# Minibinder interface with lysine N-acyltransferase MbtK

The target was lysine N-acyltransferase MbtK from a Chloroflexia bacterium.

Target sequence: MTDREERVVFRPLAEGDLPRLARWLADPEVATWWRQAELSLEAMIGQYLPAIEGSDPTRCFVIVIDGLDAGMIQTYFIADHPAYARQIGMPLGSVATDLLIGETALRGQGWAMPLLRAFLRRIVFGEMCAKLAVIAPEPANRRGVHVYERAGFRWLKTVRIEDENPLESGLEYVMVQTPEEFVAGDHAGR

Starting binder: GITVNIPEDPEEAKAEIERVAEEAGFSEDEKQALIDVFGNEESSDAEIAEALALLYLLLKKYGVKNLSPKIIKLYRRLKFFRF

Predicted complex (target, then binder):
Amino acid sequence: MTDREERVVFRPLAEGDLPRLARWLADPEVATWWRQAELSLEAMIGQYLPAIEGSDPTRCFVIVIDGLDAGMIQTYFIADHPAYARQIGMPLGSVATDLLIGETALRGQGWAMPLLRAFLRRIVFGEMCAKLAVIAPEPANRRGVHVYERAGFRWLKTVRIEDENPLESGLEYVMVQTPEEFVAGDHAGR
Amino acid sequence: GITVNIPEDPEEAKAEIERVAEEAGFSEDEKQALIDVFGNEESSDAEIAEALALLYLLLKKYGVKNLSPKIIKLYRRLKFFRF
Repeated sequence: MTDREERVVFRPLAEGDLPRLARWLADPEVATWWRQAELSLEAMIGQYLPAIEGSDPTRCFVIVIDGLDAGMIQTYFIADHPAYARQIGMPLGSVATDLLIGETALRGQGWAMPLLRAFLRRIVFGEMCAKLAVIAPEPANRRGVHVYERAGFRWLKTVRIEDENPLESGLEYVMVQTPEEFVAGDHAGR
Repeated sequence: GITVNIPEDPEEAKAEIERVAEEAGFSEDEKQALIDVFGNEESSDAEIAEALALLYLLLKKYGVKNLSPKIIKLYRRLKFFRF
């Protein structure tokens, strides 16, 4: 665990955070790689409210760095989403994670790797006891892929996910990390 | 019901927000937060998106159960959500 990890807090997303999330999703640098940014504002709010209220099994958190709300990270057991689970083809106990750093001043400052490792430690491998951590950017998101490799993820497969929106590429660059690989990464100084 | 249509012109937007705030019962701070963004020509698309989400939540808080089609049209102005 690094000094930077200790400066990161994950606070459950609340309804009052939704205006800030809307602001982040309106940023073109965020919107390029975040599929929900293509939703109308009303649909975006409606998508996150069930997770906030506990009726959707996806868990959403505000990323807090040094007391500043910096972004959003969400996670879920893949099996809790049957249509996606059938297409992505991952073992039981696989936990997927998606994140964005919304504050411009915090992007490109080396925060993504330590915050992701903190989240894996506390939530994905900690509270959720995941058998496999999964993150699946679009293959064209080369910066994201590089960050995830530095965080200890490795490519497993590239999968086409059928989407009702034909403007989506549907390609997911499925990257994985086991608990054993995570622990090995700690010993290597990640 | 309350019908909301936020014009692009800052003075017209301010007037519309003052009307909506009075009809729905927003606090002065809630009203001012919206005016600070919609009444300012220099507000970014991101700040406008934030203020629209705030407006939506305030209308919900004050019991507006059927949001008007005009809020939907305002969202469509922010095409960046649809990349």

All structures and effects on binding reported here came from computation, not experiment.

## Helix 3 and the C-terminal loop

When E to Q at position 50 and F to Q at position 80 were introduced into the starting binder, the first baseline, predicted binding was greatly weakened. Binder E50, on helix 3, had rested against target P19 and R23 and formed salt bridges with R20 and R23, while loop residue F80 had no steady contact. The variant could not be placed reliably. Losing the negative charge was a plausible cause, although neither substitution was tested alone.

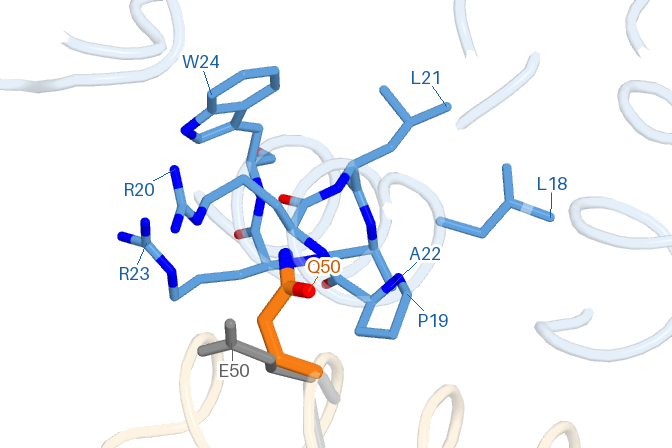
E to Q at binder position 50 near target P19, R20 and R23, with the old side chain gray, the new one orange and target residues blue. These views use one predicted model apiece and draw its polar contacts as dashes; only those that persist from model to model count as bonds in the text.

Modeling suggested that, upon L to P at position 57 and R to K at position 82, the binder lost much of its affinity. Binder L57 had lain against target E15 and P19, and loop residue R82 had only grazed target E38. No dependable pose emerged. Proline may have disrupted helix 3, but its effect could not be separated from that of the lysine.

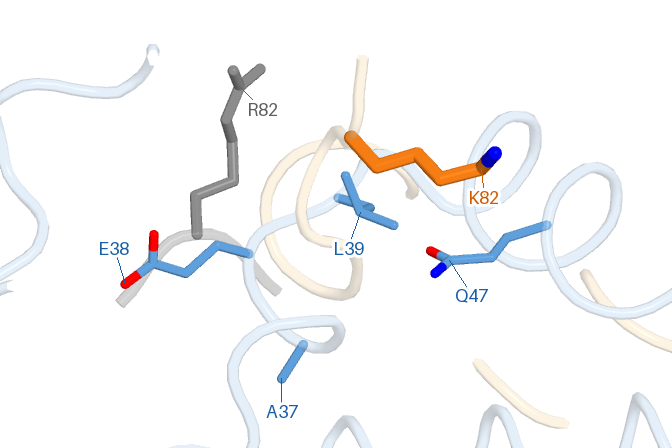
R to K at binder position 82, with target E38 and L39.

A to P at position 49 sent predicted binding far below the baseline. Binder A49 had just brushed target A22 and A26, and the variant's placement was uncertain. Proline lacks the backbone NH that a helix uses for hydrogen bonding, so distortion of helix 3 probably mattered more than those faint contacts.

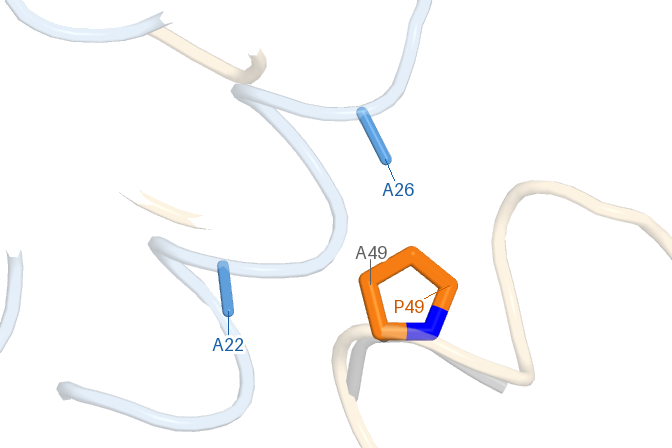
A to P at binder position 49, with target A22 and A26.

Relative to the baseline, E to D at position 50 sharply lowered computed affinity. No trustworthy pose remained, even though the charge was kept. Aspartate is one methylene shorter than glutamate and may have been unable to reach target R20 and R23 while also packing against P19.

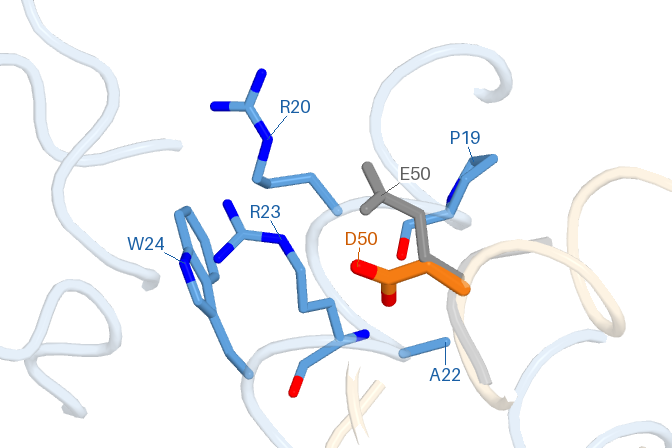
E to D at binder position 50, with target P19, R20 and R23.

When Y to K at position 56 and Y to K at position 75 were introduced together, modeled binding became much weaker. Binder Y56, on helix 3, had contacted target E42 and I45, and loop residue Y75 had touched target L41. The variant found no reliable pose. Lysine might complement E42, but it likely covered the nonpolar I45 and L41 poorly compared with an aromatic ring.

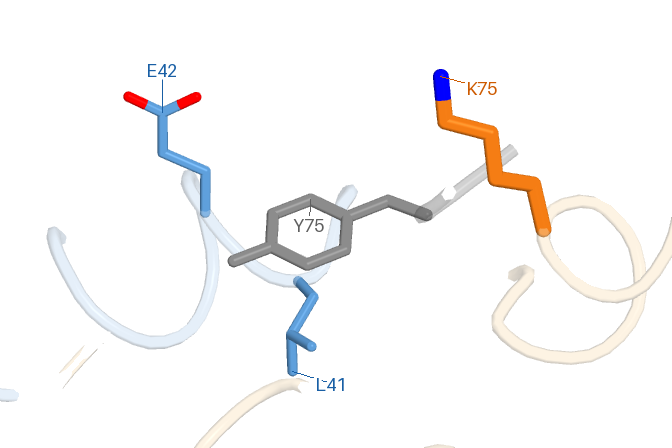
Y to K at binder position 75, with target L41 and E42.

Modeling suggested that E to W at position 50 cost the binder much of its affinity. The complex could not be modeled with confidence. Tryptophan can stack against arginine, but it is bulky and cannot replace the salt bridges to target R20 and R23. The results so far suggested that this site needed both charge and reach.

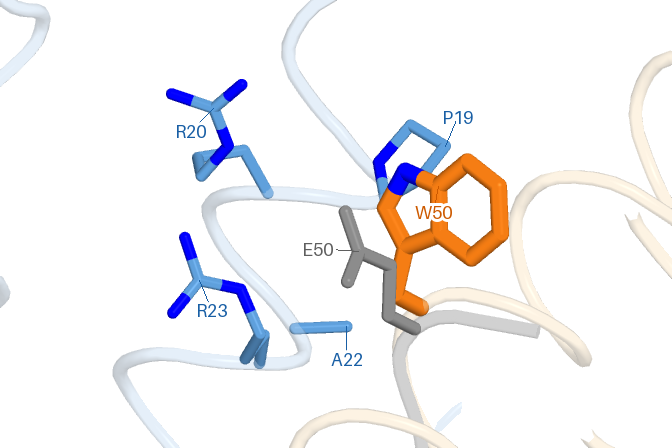
E to W at binder position 50, with target P19, R20 and R23.

L to F at position 57 with Y to H at position 75 brought predicted binding steeply down. The binder's leucine had met target E15 and P19, and its tyrosine had met L41, but the variant's pose was uncertain. A rigid ring at 57 may have fitted badly, or the smaller, polar histidine may have covered L41 less well.

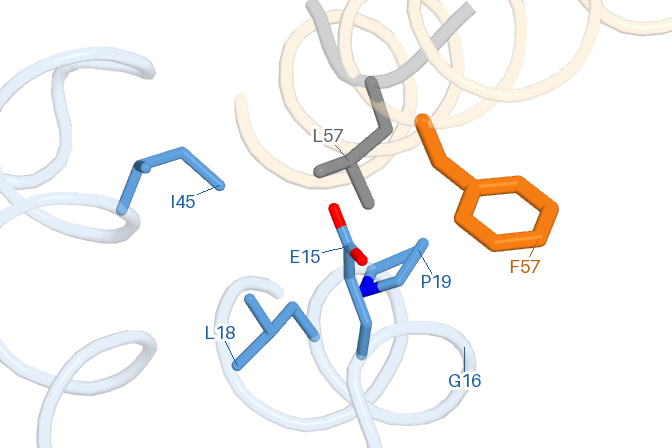
L to F at binder position 57, with target E15, L18 and P19.

Against the baseline, Y to K at position 56 with F to W at position 81 greatly lowered expected affinity. No reliable pose preserved the contacts of binder Y56 with target E42 and I45, or of loop residue F81 with target L41. Because lysine at 56 had also appeared in an earlier weakened variant, the tryptophan could not be blamed with any certainty.

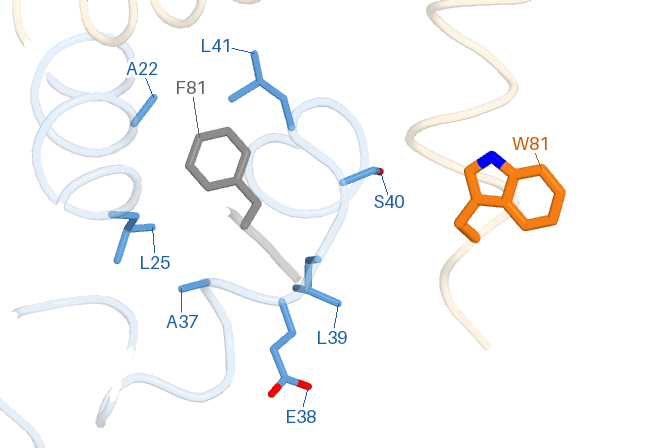
F to W at binder position 81, with target L39, S40 and L41.

When Y to M at position 56 was introduced alone, predicted binding was severely weakened. The variant had no convincing pose. Methionine is hydrophobic but flexible, which suggested that the surface at target E42 and I45 called for a broad, rigid ring.

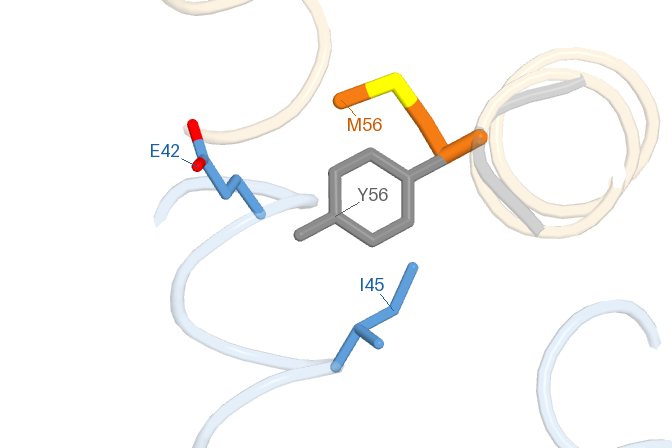
Y to M at binder position 56, with target E42 and I45.

## The C-terminal region and target L41

Modeling suggested that, upon K to R at position 79, the binder gained a great deal of affinity. Neither side chain at this loop position held a steady contact with the target. The pose shifted, however, bringing binder P69 against target L41 and binder F81 against target L39. The benefit appeared indirect, and the contacts did not show how arginine produced it. This variant became the baseline.

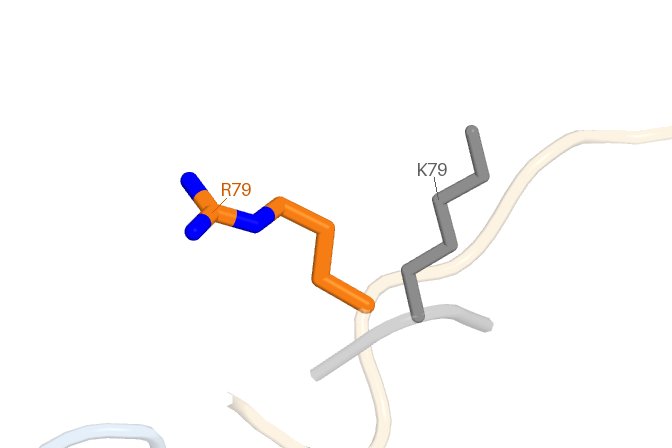
K to R at binder position 79, with no target residue close enough to be drawn.

Y to M at position 56 with F to R at position 83 put predicted binding far below the new baseline. Binder Y56 had now been resting on target L41 and I45, while the terminal F83 had no lasting contact. The variant could not be positioned reliably. The earlier result with methionine alone made it the likelier cause, leaving the arginine's effect unknown.

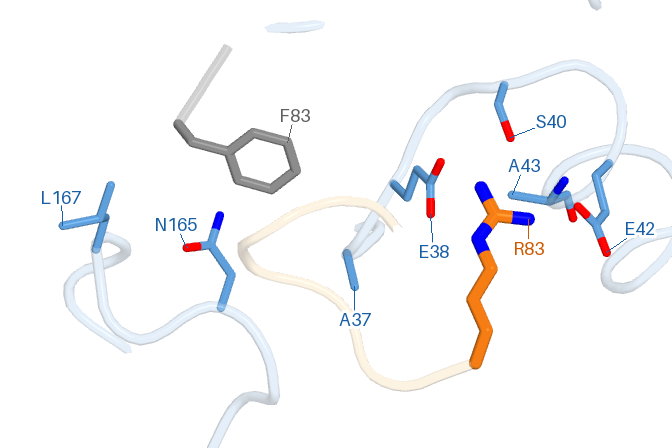
F to R at binder position 83, with target E38, S40 and E42.

Compared with the baseline, A to V at position 53 with Y to D at position 75 raised computed affinity. On helix 3, binder A53 had touched only target P19, whereas V53 reached L18, P19, A22 and L41. Position 75 had no steady contact before or after. Binder I72 also met target L41, while binder A49 lost target A22 and binder L57 lost target L18. Valine plausibly filled a nonpolar hollow, although its contribution was not isolated. Both substitutions were carried into the baseline.

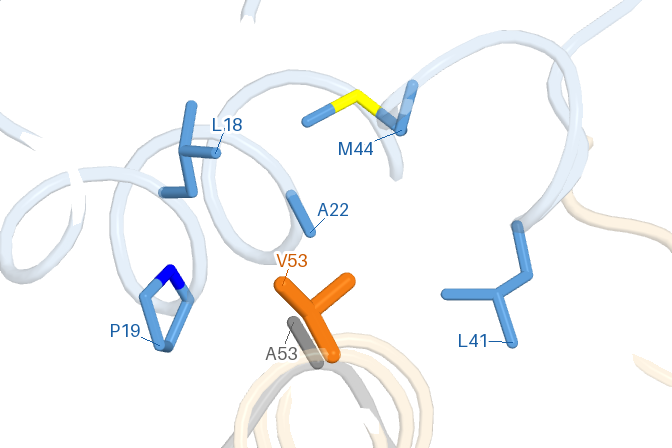
A to V at binder position 53, with target L18, P19, A22 and L41.

## Helix 3 and the facing target helices

When L to Y at position 57 was introduced into this baseline, predicted binding was greatly weakened. Leucine had packed against target P19, but tyrosine lay against E15 and G16 instead. Binder R82 also lost its backbone hydrogen bond to target L39. The larger ring apparently did not fit the leucine's place, consistent with the earlier variant containing phenylalanine.

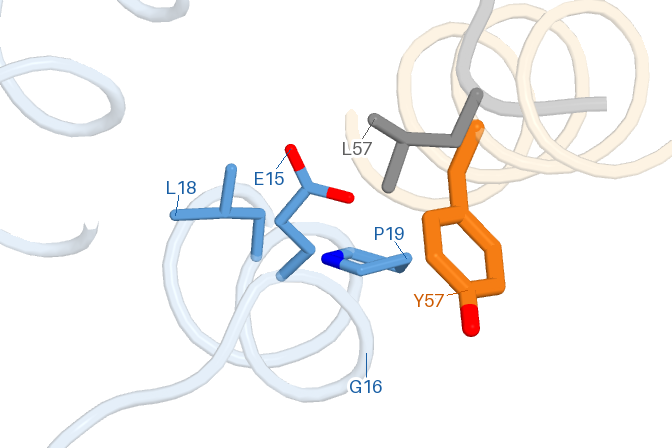
L to Y at binder position 57, with target E15, G16 and P19.

Modeling suggested a large loss of affinity upon Y to I at position 56. Tyrosine had spanned target L41 and I45, whereas isoleucine kept only I45, and the pose moved. Binder L52 and V53 picked up target L41 and I45, respectively, but binder P69 lost L41, F80 lost A31 and F81 lost S40. The shorter, branched side chain seemed unable to hold the same arrangement.

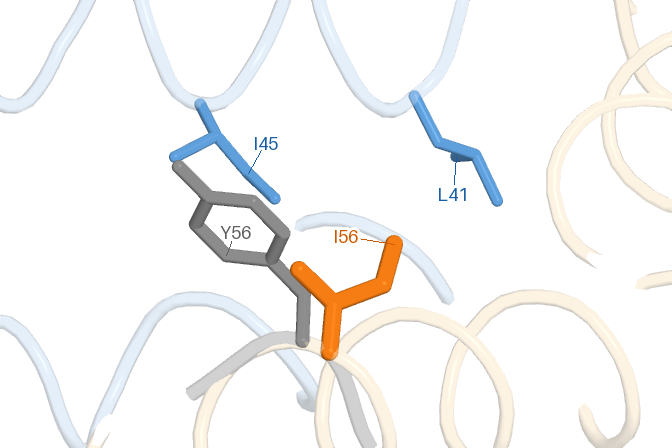
Y to I at binder position 56, with target L41 and I45.

E to D at position 50, tried on the current baseline, again drove predicted binding far down. Binder E50 had packed against target P19 and R23 and formed a salt bridge with R23. With aspartate the pose was unreliable, reinforcing the inference that length mattered as well as charge.

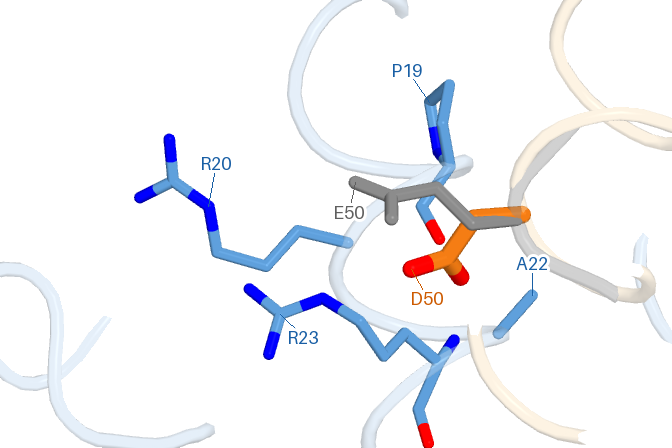
E to D at binder position 50, with target P19, R20 and R23.

Relative to the baseline, A to V at position 46 sharply lowered modeled affinity. Valine kept alanine's contact with target R23 and added A26. Binder K60 gained packing on target L49 and a salt bridge with E53, and binder P69 met target I45. However, binder V53 lost target A22, L54 lost P19 and F80 lost A31. The added bulk may have wedged helix 3 away from its nonpolar contacts.

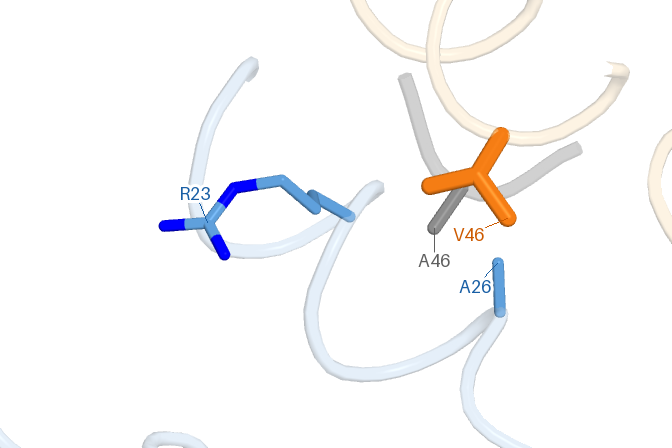
A to V at binder position 46, with target R23 and A26.

When Y to F at position 56 was introduced, predicted binding was essentially unchanged. Phenylalanine covered target L41 and I45 as tyrosine had, suggesting that the ring mattered and the hydroxyl was dispensable. The baseline kept its tyrosine.

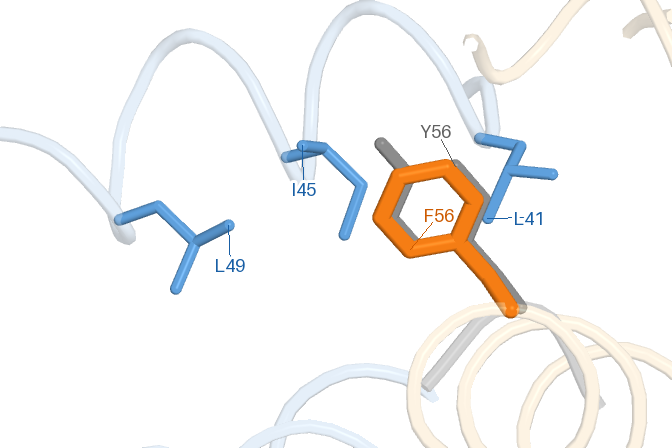
Y to F at binder position 56, with target L41, I45 and L49.

## The overall interface

The best design carried K to R at position 79, A to V at position 53 and Y to D at position 75. Its interface was modeled with confidence, and its predicted binding was far stronger than that of the starting binder.

Final binder: GITVNIPEDPEEAKAEIERVAEEAGFSEDEKQALIDVFGNEESSDAEIAEALVLLYLLLKKYGVKNLSPKIIKLDRRLRFFRF

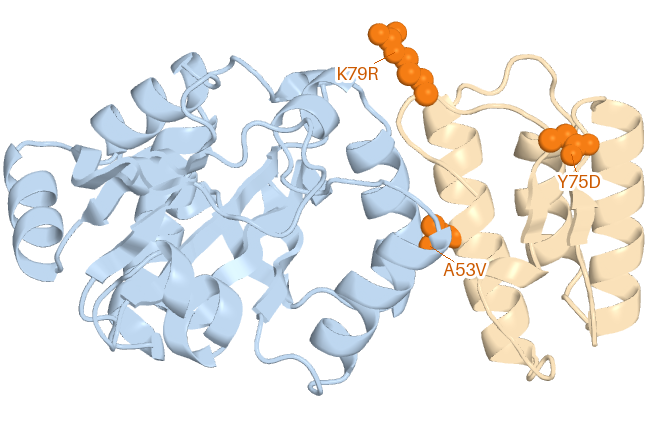
The whole final complex, with the target pale blue, the binder pale orange and side chains that differ from the start as orange spheres.

On binder helix 3, the predictions favored a small alanine at 46, a glutamate at 50 that reached target R23, and an aromatic ring at 56 across target L41 and I45. Compact aliphatic side chains suited the patch around target P19, with V53 in the hollow and L54 and L57 alongside. Binder K60 paired with target E15.

In the C-terminal region, binder P69, I72, F81 and F83 gathered around target L41, and F80 lay against target P28 and A31. Binder R82 formed a salt bridge with target E38 and backbone hydrogen bonds with L39 and L41. Arginine was favored over lysine at 79 despite making no steady contact.

The predictions argued against proline within helix 3, added bulk at 46, a shorter or uncharged residue at 50, a nonaromatic residue at 56 and a large ring at 57.